The target is an anti-sigma factor antagonist from Nocardiaceae.

Target sequence: MPDSSSGPRFEIEVEAFGSTSVVTVIGDIDMTTTESFRSAIESALTASPTALVVDFTEVGFLGTSAMTVLVSAHDRVGEETSILVVANKPATRRPFELAGLTDVLSVHSTRTSAVESAQGSGPGTD

Starting nanobody, numbered sequentially like the target: QVQLQESGGGLVQAGGSLRLSCAASGSSISGSYLGWYRQAPGKQREFVAISLPRSTKYAGSVKGRFTISRDNAKNTVYLQMNSLEPEDTAVYYCNVLRDDGAYWGQGTQVTVSA

Here is the predicted structure of the unmutated complex.
């Protein structure tokens, strides 16, 4: 059997900080990686966190399917879990803007802002 | 591929009502995320409403006056607009968000006269 070369690097890390789950994605979310992303989001929500922070800081390309995963998750959890997105680059922020989703999802420029918003604290530590 | 066609726009006096329709073809809208957006002359396109499978969301400026709904059997999404104000004057666009892209209609003009 021919051995397929490994594809582009794609990693997802899930961490819990109290009742907040943080999902960090490294690499691109496209049609070949969307199901891995969907599974990670669904797994993180199984713990019924009060907040889910999805960090796209290390994402180079954010396809529309990633946005449908997040909108679907938002719809399912309603007010029980806040879903917050970290999107700090044009490559990750513009897709939300062009799809018209910045008023639907909570989009932040930094992980610190998202985590602080998730925990209900005011300005964070200096 | 999904093709979208808005209709139902027109001229209406302030305080009046209109119902916009957006007919989809090429694929079923069942399970899709459906939205209405608008663009006034010289302004950026802005969010109006989105219909999710379990919920709906509205822009603050239209909440209580506008209602989004869908009819999956007719493959159509609607926007009922009541208590219209001159500031609601815009081209209204529907969209469908799917895994393979965001699809937009051509728009329908709504003009609200004082």
């Amino acid at each position: 059997m021919p051995d397929s070369s490994s594809g582009p690097r794609f990693e997802i890390e899930v961490e819990a900080f109290g009742s907040t789950s943080v999902v960090t994605v490294i690499g691109d979310i496209d049609m070949t990686t969307t199901e891995s992303f969907r599974s990670a989001i669904e797994s993180a929500l199984t713990a019924s966190p009060t907040a889910l922070v999805v960090d796209f800081t290390e994402v180079g390309f954010l396809g529309t399917s990633a946005m449908t995963v997040l909108v679907s998750a938002h719809d399912r959890v309603g007010e029980e879990t806040s879903i917050l997105v970290v999107a700090n680059k044009p490559a990750t922020r513009r897709p939300f803007e062009l799809a018209g989703l910045t008023d639907v999802l909570s989009v932040h420029s930094t992980r610190t802002s998202a985590v602080e918003s998730a925990q209900g604290s005011g300005p964070g530590t200096d | 591929q999904v093709q979208l066609q808005e209709s139902g726009g027109g001229l209406v006096q302030a305080g009046g009502s209109l119902r916009l329709s957006c007919a989809a073809s090429g694929s079923s809208i069942s399970g899709s995320y459906l939205g209405w957006y608008r663009q006034a002359p010289g302004k950026q396109r802005e969010f109006v409403a989105i219909s999710l499978p379990r919920s709906t969301k509205y822009a603050g400026s239209v909440k209580g006056r506008f209602t989004i709904s869908r009819d999956n059997a007719k493959n159509t999404v609607y926007l009922q607009m009541n208590s219209l104000e001159p500031e609601d004057t815009a081209v209204y666009y529907c969209n469908v968000l799917r895994d393979d892209g965001a699809y937009w209609g051509q728009g329908t003009q709504v003009t609200v006269s004082a």

All structures and outcomes here are computed predictions, untested by experiment.

Problem. The first variant carries Tyr33Asp in the binder's CDR1, where the tyrosine rests against target Thr68, Val71 and Ser72. How does it compare with the starting nanobody?

Solution. The modelled interaction gets much weaker, and no reliable pose emerges. A short, charged side chain probably cannot replace a ring covering this partly nonpolar helical surface. The starting nanobody remains the working design.

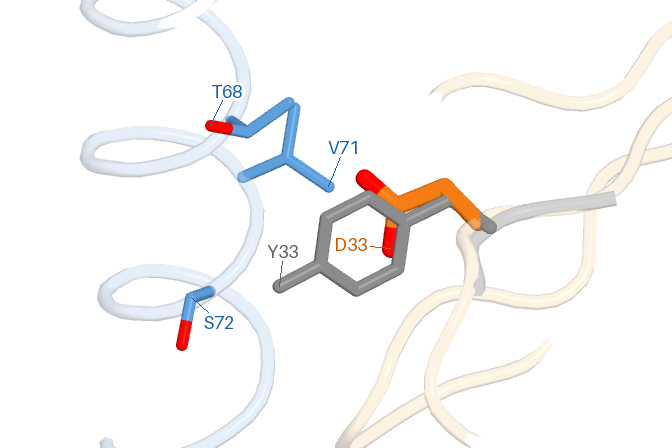
Tyr33Asp overlaid on the earlier pose, with the old side chain gray, the new one orange and target Thr68, Val71 and Ser72 blue. Throughout, dashed lines are the polar contacts of just the one model drawn; the text follows the consensus of the predictions, so the two can differ.

Problem. In CDR3, Leu97 contacts target Thr64, Thr68 and Leu101, while Ala102 grazes target Thr64. What follows from Leu97Ile with Ala102Val?

Solution. The pair is expected to enhance affinity and enters the working design. Ile97 keeps only the Leu101 contact, Val102 meets target Ala99, and binder Tyr33 gains a hydrogen bond to the Thr68 backbone. Binder Tyr37 and Asp99 lose some contacts. A better hydrophobic fit may outweigh the losses, though neither substitution can be credited alone.

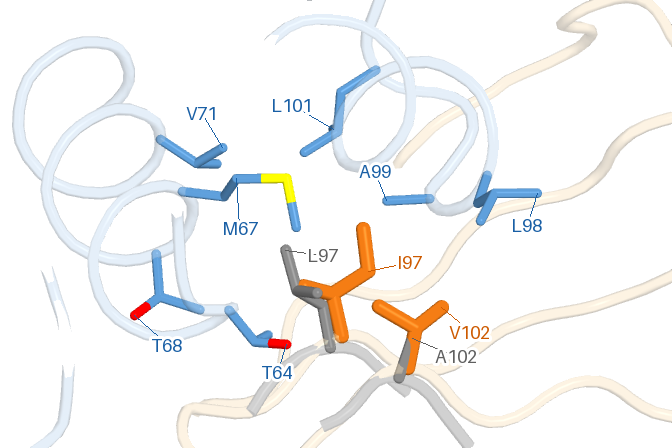
Leu97Ile and Ala102Val with target residues including Thr64, Thr68, Ala99 and Leu101.

Problem. Tyr33 covers target Thr68, Val71 and Ser72 and bonds to the Thr68 backbone, and CDR3's Gly101 skims target Thr64. What do Tyr33Thr and Gly101Gln do together?

Solution. They are predicted to be strongly deleterious and are dropped. Thr33 hardly reaches Val71, Gln101 finds no lasting partner, and binder Asp99 loses its hydrogen bond to Thr68. Losing the ring is a plausible cause, although replacing a flexible glycine may also matter.

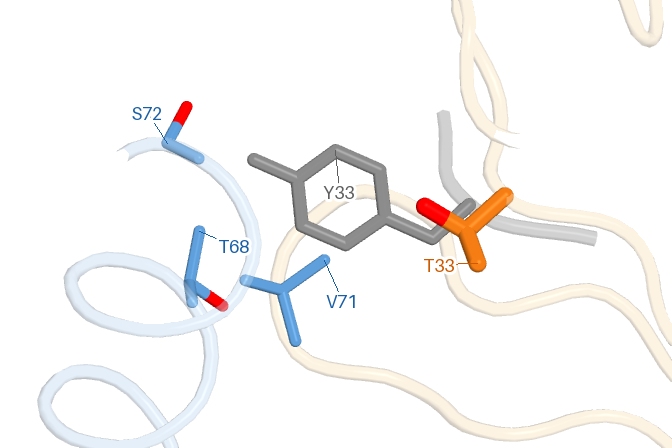
Tyr33Thr beside target Thr68, Val71 and Ser72.

Problem. In CDR3, Asn95 hydrogen-bonds to the backbone of target Ala99, and Asp99 to target Thr68. How does Asn95Arg with Asp99Trp fare?

Solution. A large reduction in affinity is expected, so the working design stands. The variant cannot be placed with confidence. Both substitutions put bulk where a small polar group made a hydrogen bond, and either could crowd the interface.

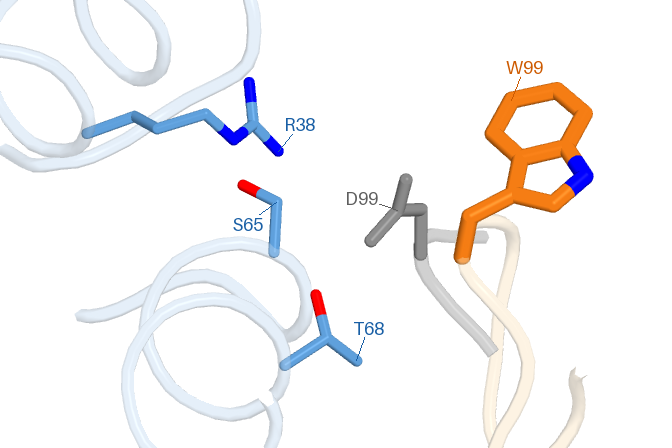
Asp99Trp overlaid on the earlier pose, near target Arg38, Ser65 and Thr68.

Problem. Arg54 in CDR2 lies against target Asp75 and Arg76, and its backbone hydrogen-bonds to Asp75. What is the effect of Arg54Glu?

Solution. The modelled interaction gets weaker, and Arg54 stays. Glu54 preserves the backbone bond and contact with Asp75 but loses Arg76. A negative charge beside the Asp75 carboxylate is probably unfavorable.

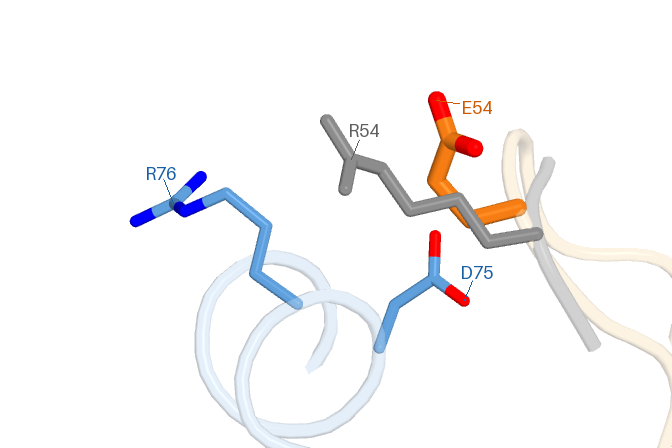
Arg54Glu beside target Asp75 and Arg76.

Problem. The next variant combines Tyr33Ser with Asn95Met. The tyrosine engages target Thr68, Val71 and Ser72, and the asparagine bonds to the target's Ala99 backbone. What is predicted?

Solution. The combination is predicted to be deleterious and is set aside. Ser33 only brushes Val71, and Met95 only brushes Ala99. Binder Ile97 trades target Leu101 for Met67 and Thr68, and framework Trp104 loses its bond to the target's Leu98 backbone. Reduced packing and lost hydrogen bonds may both contribute.

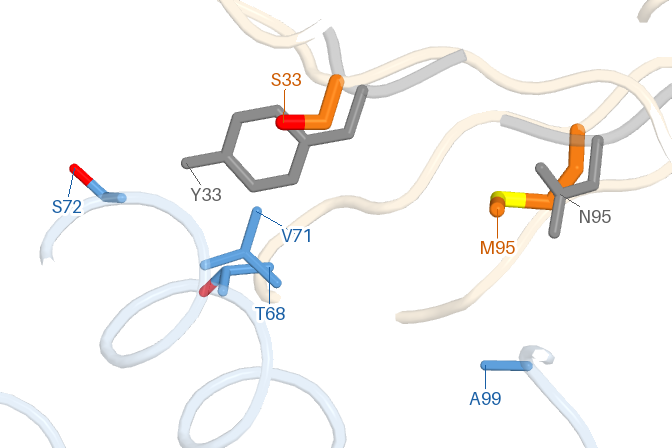
Tyr33Ser and Asn95Met with target Thr68, Val71, Ser72 and Ala99.

Problem. In CDR2, Leu52 contacts target Val71 and Asp75, while Pro53 makes only glancing contact with Asp75. How do Leu52Met and Pro53Asn affect the design?

Solution. The modelled interaction gets stronger, and both join the working design. Met52 additionally reaches target His74, and the Asn53 backbone hydrogen-bonds to Asp75, although binder Tyr33 loses its bond to Thr68. Proline has no backbone NH, so replacing it plausibly supplies a donor for the carboxylate. Methionine's longer reach may also help.

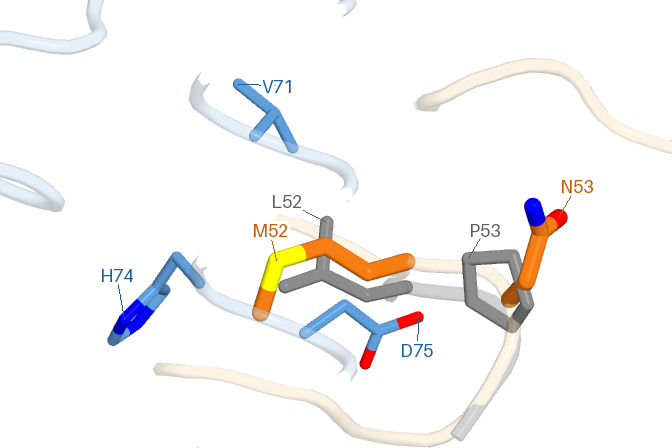
Leu52Met and Pro53Asn with target Val71, His74 and Asp75.

Problem. Arg54 touches target Asp75 and bonds to it through its backbone, and Val102 sits against target Ala99. What happens with Arg54His and Val102Glu?

Solution. These are expected to reduce affinity sharply and are not kept. No dependable pose is found. Placing a carboxylate at the nonpolar Ala99 contact could be costly, but the histidine's share is unknown.

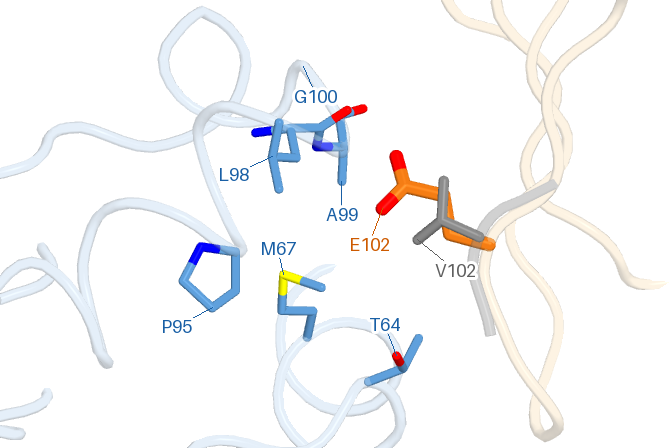
Val102Glu overlaid on the earlier pose, near target residues including Pro95, Leu98 and Ala99.

Problem. Tyr33 lies over target Thr68, Val71 and Ser72. Lys57 in CDR2 contacts target Val104 and hydrogen-bonds to its backbone. Where does Tyr33Leu with Lys57Tyr leave the design?

Solution. The modelled interaction is much weaker, and the variant is discarded. Leu33 holds only Val71, and Tyr57 touches Val104 without the hydrogen bond. A new salt bridge from binder Asp99 to target Arg38 apparently cannot offset these losses and those of the Tyr37 bond to target Gly100 and the Val102 contact with Ala99.

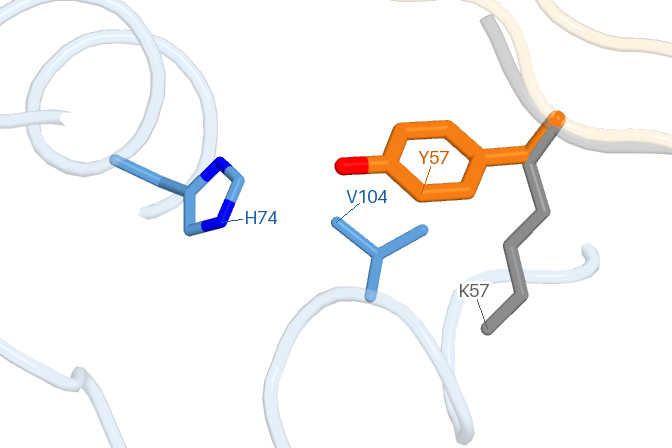
Lys57Tyr near target His74 and Val104, with the old binder overlaid on the new pose.

Problem. Now Tyr33Leu is paired with Ile97Met. The tyrosine meets target Thr68, Val71 and Ser72, and the isoleucine meets target Leu101. What is the result?

Solution. Affinity is expected to fall, so neither is retained. Met97 spreads across target Thr64, Met67, Thr68 and Leu101, while Leu33 keeps Thr68 and Val71 but misses Ser72. The wider contact at 97 may fail to compensate for the missing ring, or may itself fit less well.

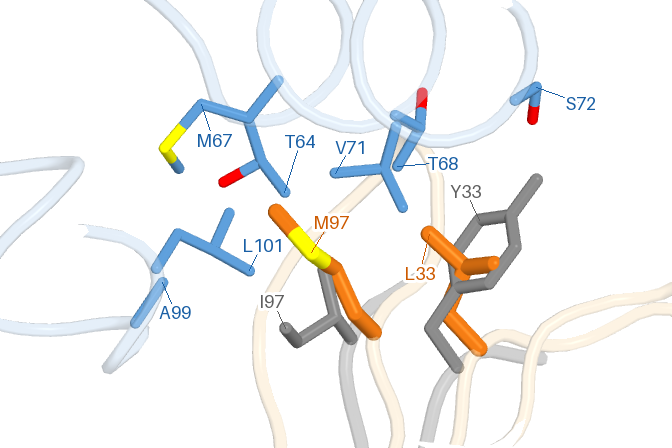
Ile97Met and Tyr33Leu with target residues including Met67, Thr68, Val71 and Leu101.

Problem. Lys57 touches target Val104 and hydrogen-bonds to its backbone. What does Lys57Val do on its own?

Solution. It is predicted to be strongly deleterious, and lysine remains. Val57 loses Val104 and makes just marginal contact with target His74. The position seems to need a long side chain with a hydrogen-bonding tip, and valine offers neither feature.

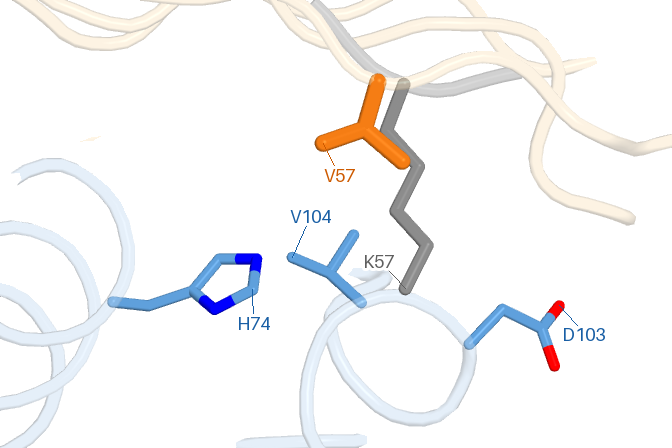
Lys57Val near target His74, Asp103 and Val104.

Problem. Gly101 lightly touches target Thr64, and Val102 contacts target Ala99. How does the design respond to Gly101Pro with Val102Leu?

Solution. The modelled interaction weakens greatly, leaving no trustworthy pose, and the pair is rejected. Proline could distort CDR3 by restricting its backbone, or leucine could be too large for the space. This variant cannot separate the two.

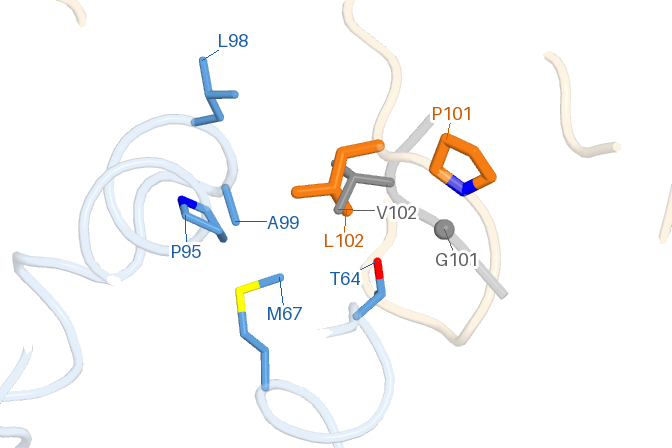
Val102Leu and Gly101Pro with target residues including Thr64, Leu98 and Ala99.

Problem. Arg54 contacts target Asp75 and Lys57 contacts target Val104, each also forming a hydrogen bond there. What comes of Arg54Leu with Lys57Arg?

Solution. The pair is predicted to be roughly neutral, and the working design is unchanged. Leu54 keeps the backbone bond to Asp75 and touches Arg76. Arg57 preserves the Val104 interactions and adds a hydrogen bond to target His74. Unless opposing effects cancel, position 54 needs no positive charge and arginine can stand in for Lys57.

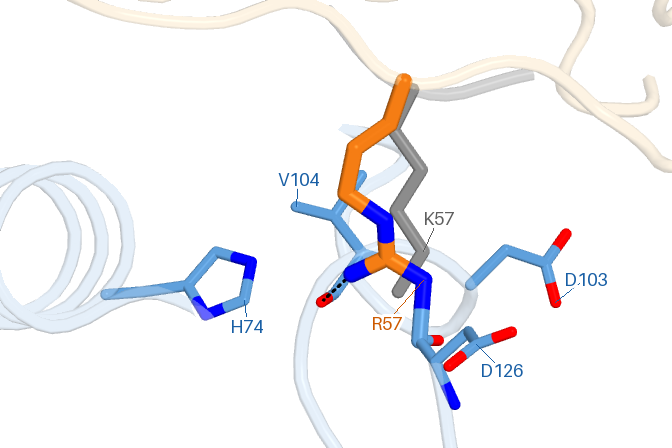
Lys57Arg with target residues including His74, Asp103 and Val104.

Problem. Tyr33 rests on target Thr68, Val71 and Ser72. What is the effect of Tyr33Phe?

Solution. This substitution is predicted to be beneficial and becomes part of the working design. Phe33 touches the same residues, so the contacts alone do not explain the gain. The tyrosine had already lost its hydrogen bond to Thr68, and removing an unpaired hydroxyl may make the ring easier to bury.

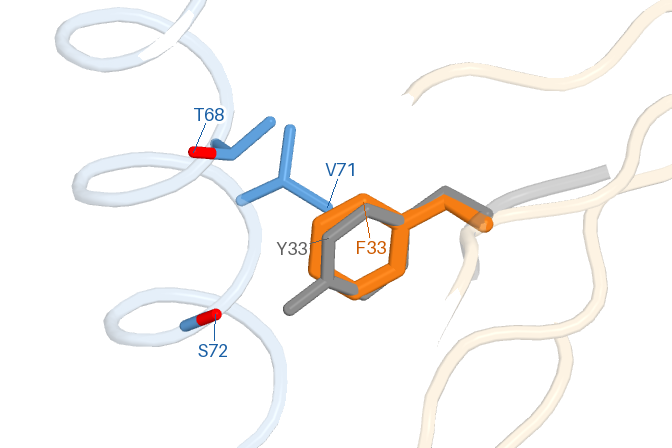
Tyr33Phe beside target Thr68, Val71 and Ser72.

Problem. Ile97 nestles against target Leu101. How does Ile97Arg compare?

Solution. It is expected to reduce affinity severely, so isoleucine stays. The model settles on no convincing pose. A long, charged side chain is probably hard to accommodate at this hydrophobic contact.

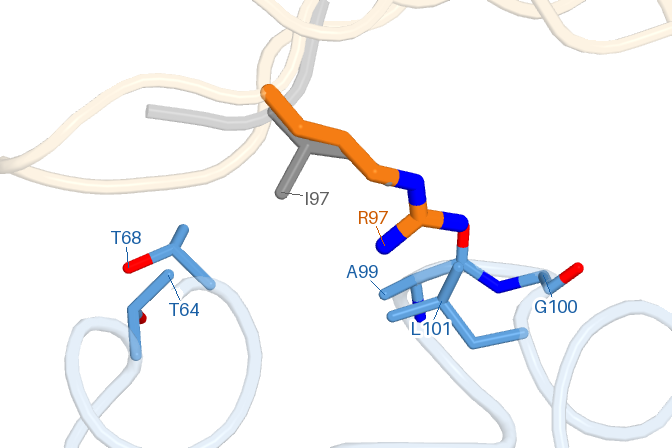
Ile97Arg overlaid on the earlier pose, near target residues including Thr64, Thr68 and Leu101.

Problem. The Asn53 backbone bonds to target Asp75, and Val102 meets target Ala99. What do Asn53Gly and Val102Thr bring about?

Solution. The modelled interaction becomes far weaker, and neither is adopted. The binder shifts, with Gly53 making no persistent contact and Thr102 just grazing target Leu98. Phe33 slides from target Val71 and Ser72 toward Thr64 and Met67. Glycine may loosen CDR2, and threonine's hydroxyl may suit a nonpolar contact poorly.

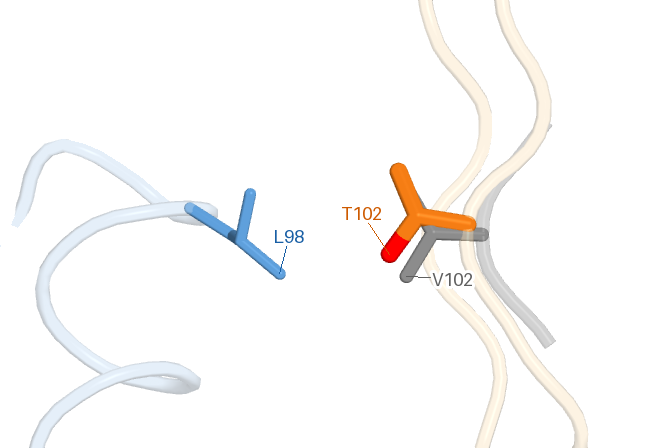
Val102Thr near target Leu98, with the old binder overlaid on the new pose.

Problem. Met52 contacts target Val71, His74 and Asp75, and Asn53 bonds to Asp75 through its backbone. What is expected of Met52Leu with Asn53Ala?

Solution. Predicted affinity is essentially unchanged, and the working design keeps Met52 and Asn53. Leu52 loses His74, but Ala53 retains the backbone bond. Binder Lys57 exchanges its bonds to the target's Asp103 and Val104 backbone for one to His74. Since leucine again serves at 52, the earlier CDR2 gain probably came mostly from removing proline.

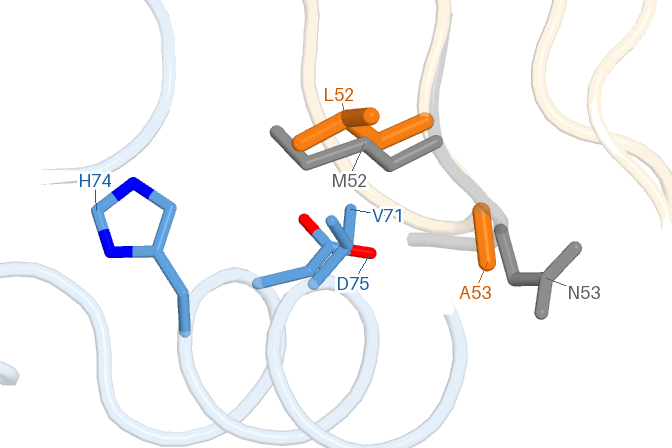
Met52Leu and Asn53Ala with target Val71, His74 and Asp75.

Problem. Phe33 covers target Thr68, Val71 and Ser72, while Asp99 touches target Ser65 and hydrogen-bonds to Thr68. How does Phe33Leu with Asp99Val fare?

Solution. The variant is predicted to be deleterious and is not carried forward. Leu33 retains only Val71. Val99 contacts Ser65 and Thr68 and forms a backbone-to-backbone bond with Ser65, but lacks the bond to Thr68. Every variant without an aromatic residue at 33 has fared worse, which points to the leucine without excluding a cost from the valine.

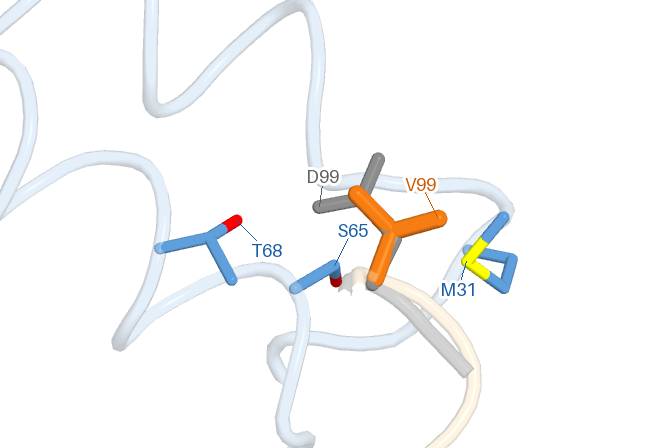
Asp99Val near target Met31, Ser65 and Thr68.

The best design overall carries Tyr33Phe, Leu52Met, Pro53Asn, Leu97Ile and Ala102Val. Its modelled interaction is much stronger than the starting nanobody's, and its interface is predicted with confidence.

Final sequence: QVQLQESGGGLVQAGGSLRLSCAASGSSISGSFLGWYRQAPGKQREFVAISMNRSTKYAGSVKGRFTISRDNAKNTVYLQMNSLEPEDTAVYYCNVIRDDGVYWGQGTQVTVSA

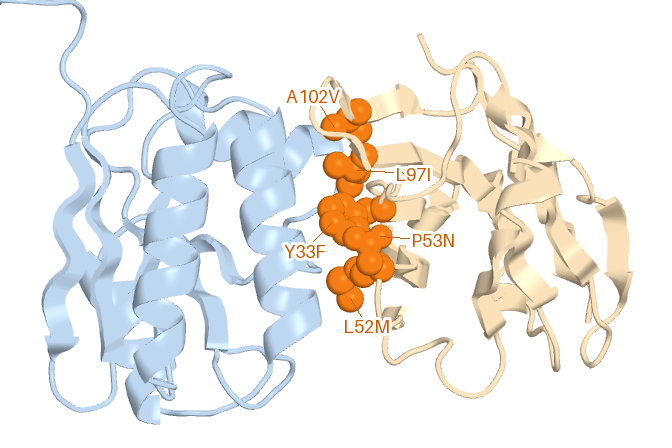
The whole final complex, with the target pale blue, the binder pale orange and side chains that differ from the start as orange spheres.

For this target, the predictions favor an aromatic ring at binder position 33, preferably phenylalanine, over target Thr68, Val71 and Ser72. Target Asp75 is held by the binder backbone at 53 to 55 and the Ser55 side chain, with methionine or leucine alongside at 52. Asparagine or alanine suits 53, and position 57 favors a long hydrogen-bond donor, lysine or probably arginine, reaching target Val104 or His74.

In CDR3, the predictions favor compact hydrophobic residues, Ile97 against target Leu101 and Val102 against target Ala99. Small polar Asn95 and Asp99 bond to the target's Ala99 backbone and Thr68, respectively. Framework Tyr37, Phe47 and Trp104, with CDR2's Ile50, complete the interface along target residues 98 to 104, though none was varied.

Single substitutions argue against aspartate at binder position 33, glutamate at 54, valine at 57 and arginine at 97. Less certainly, because the evidence comes from paired changes, the predictions also disfavor other nonaromatic residues at 33, proline or glycine at 53, bulk at 95 and 99, replacing Gly101, and polar or larger side chains at 102.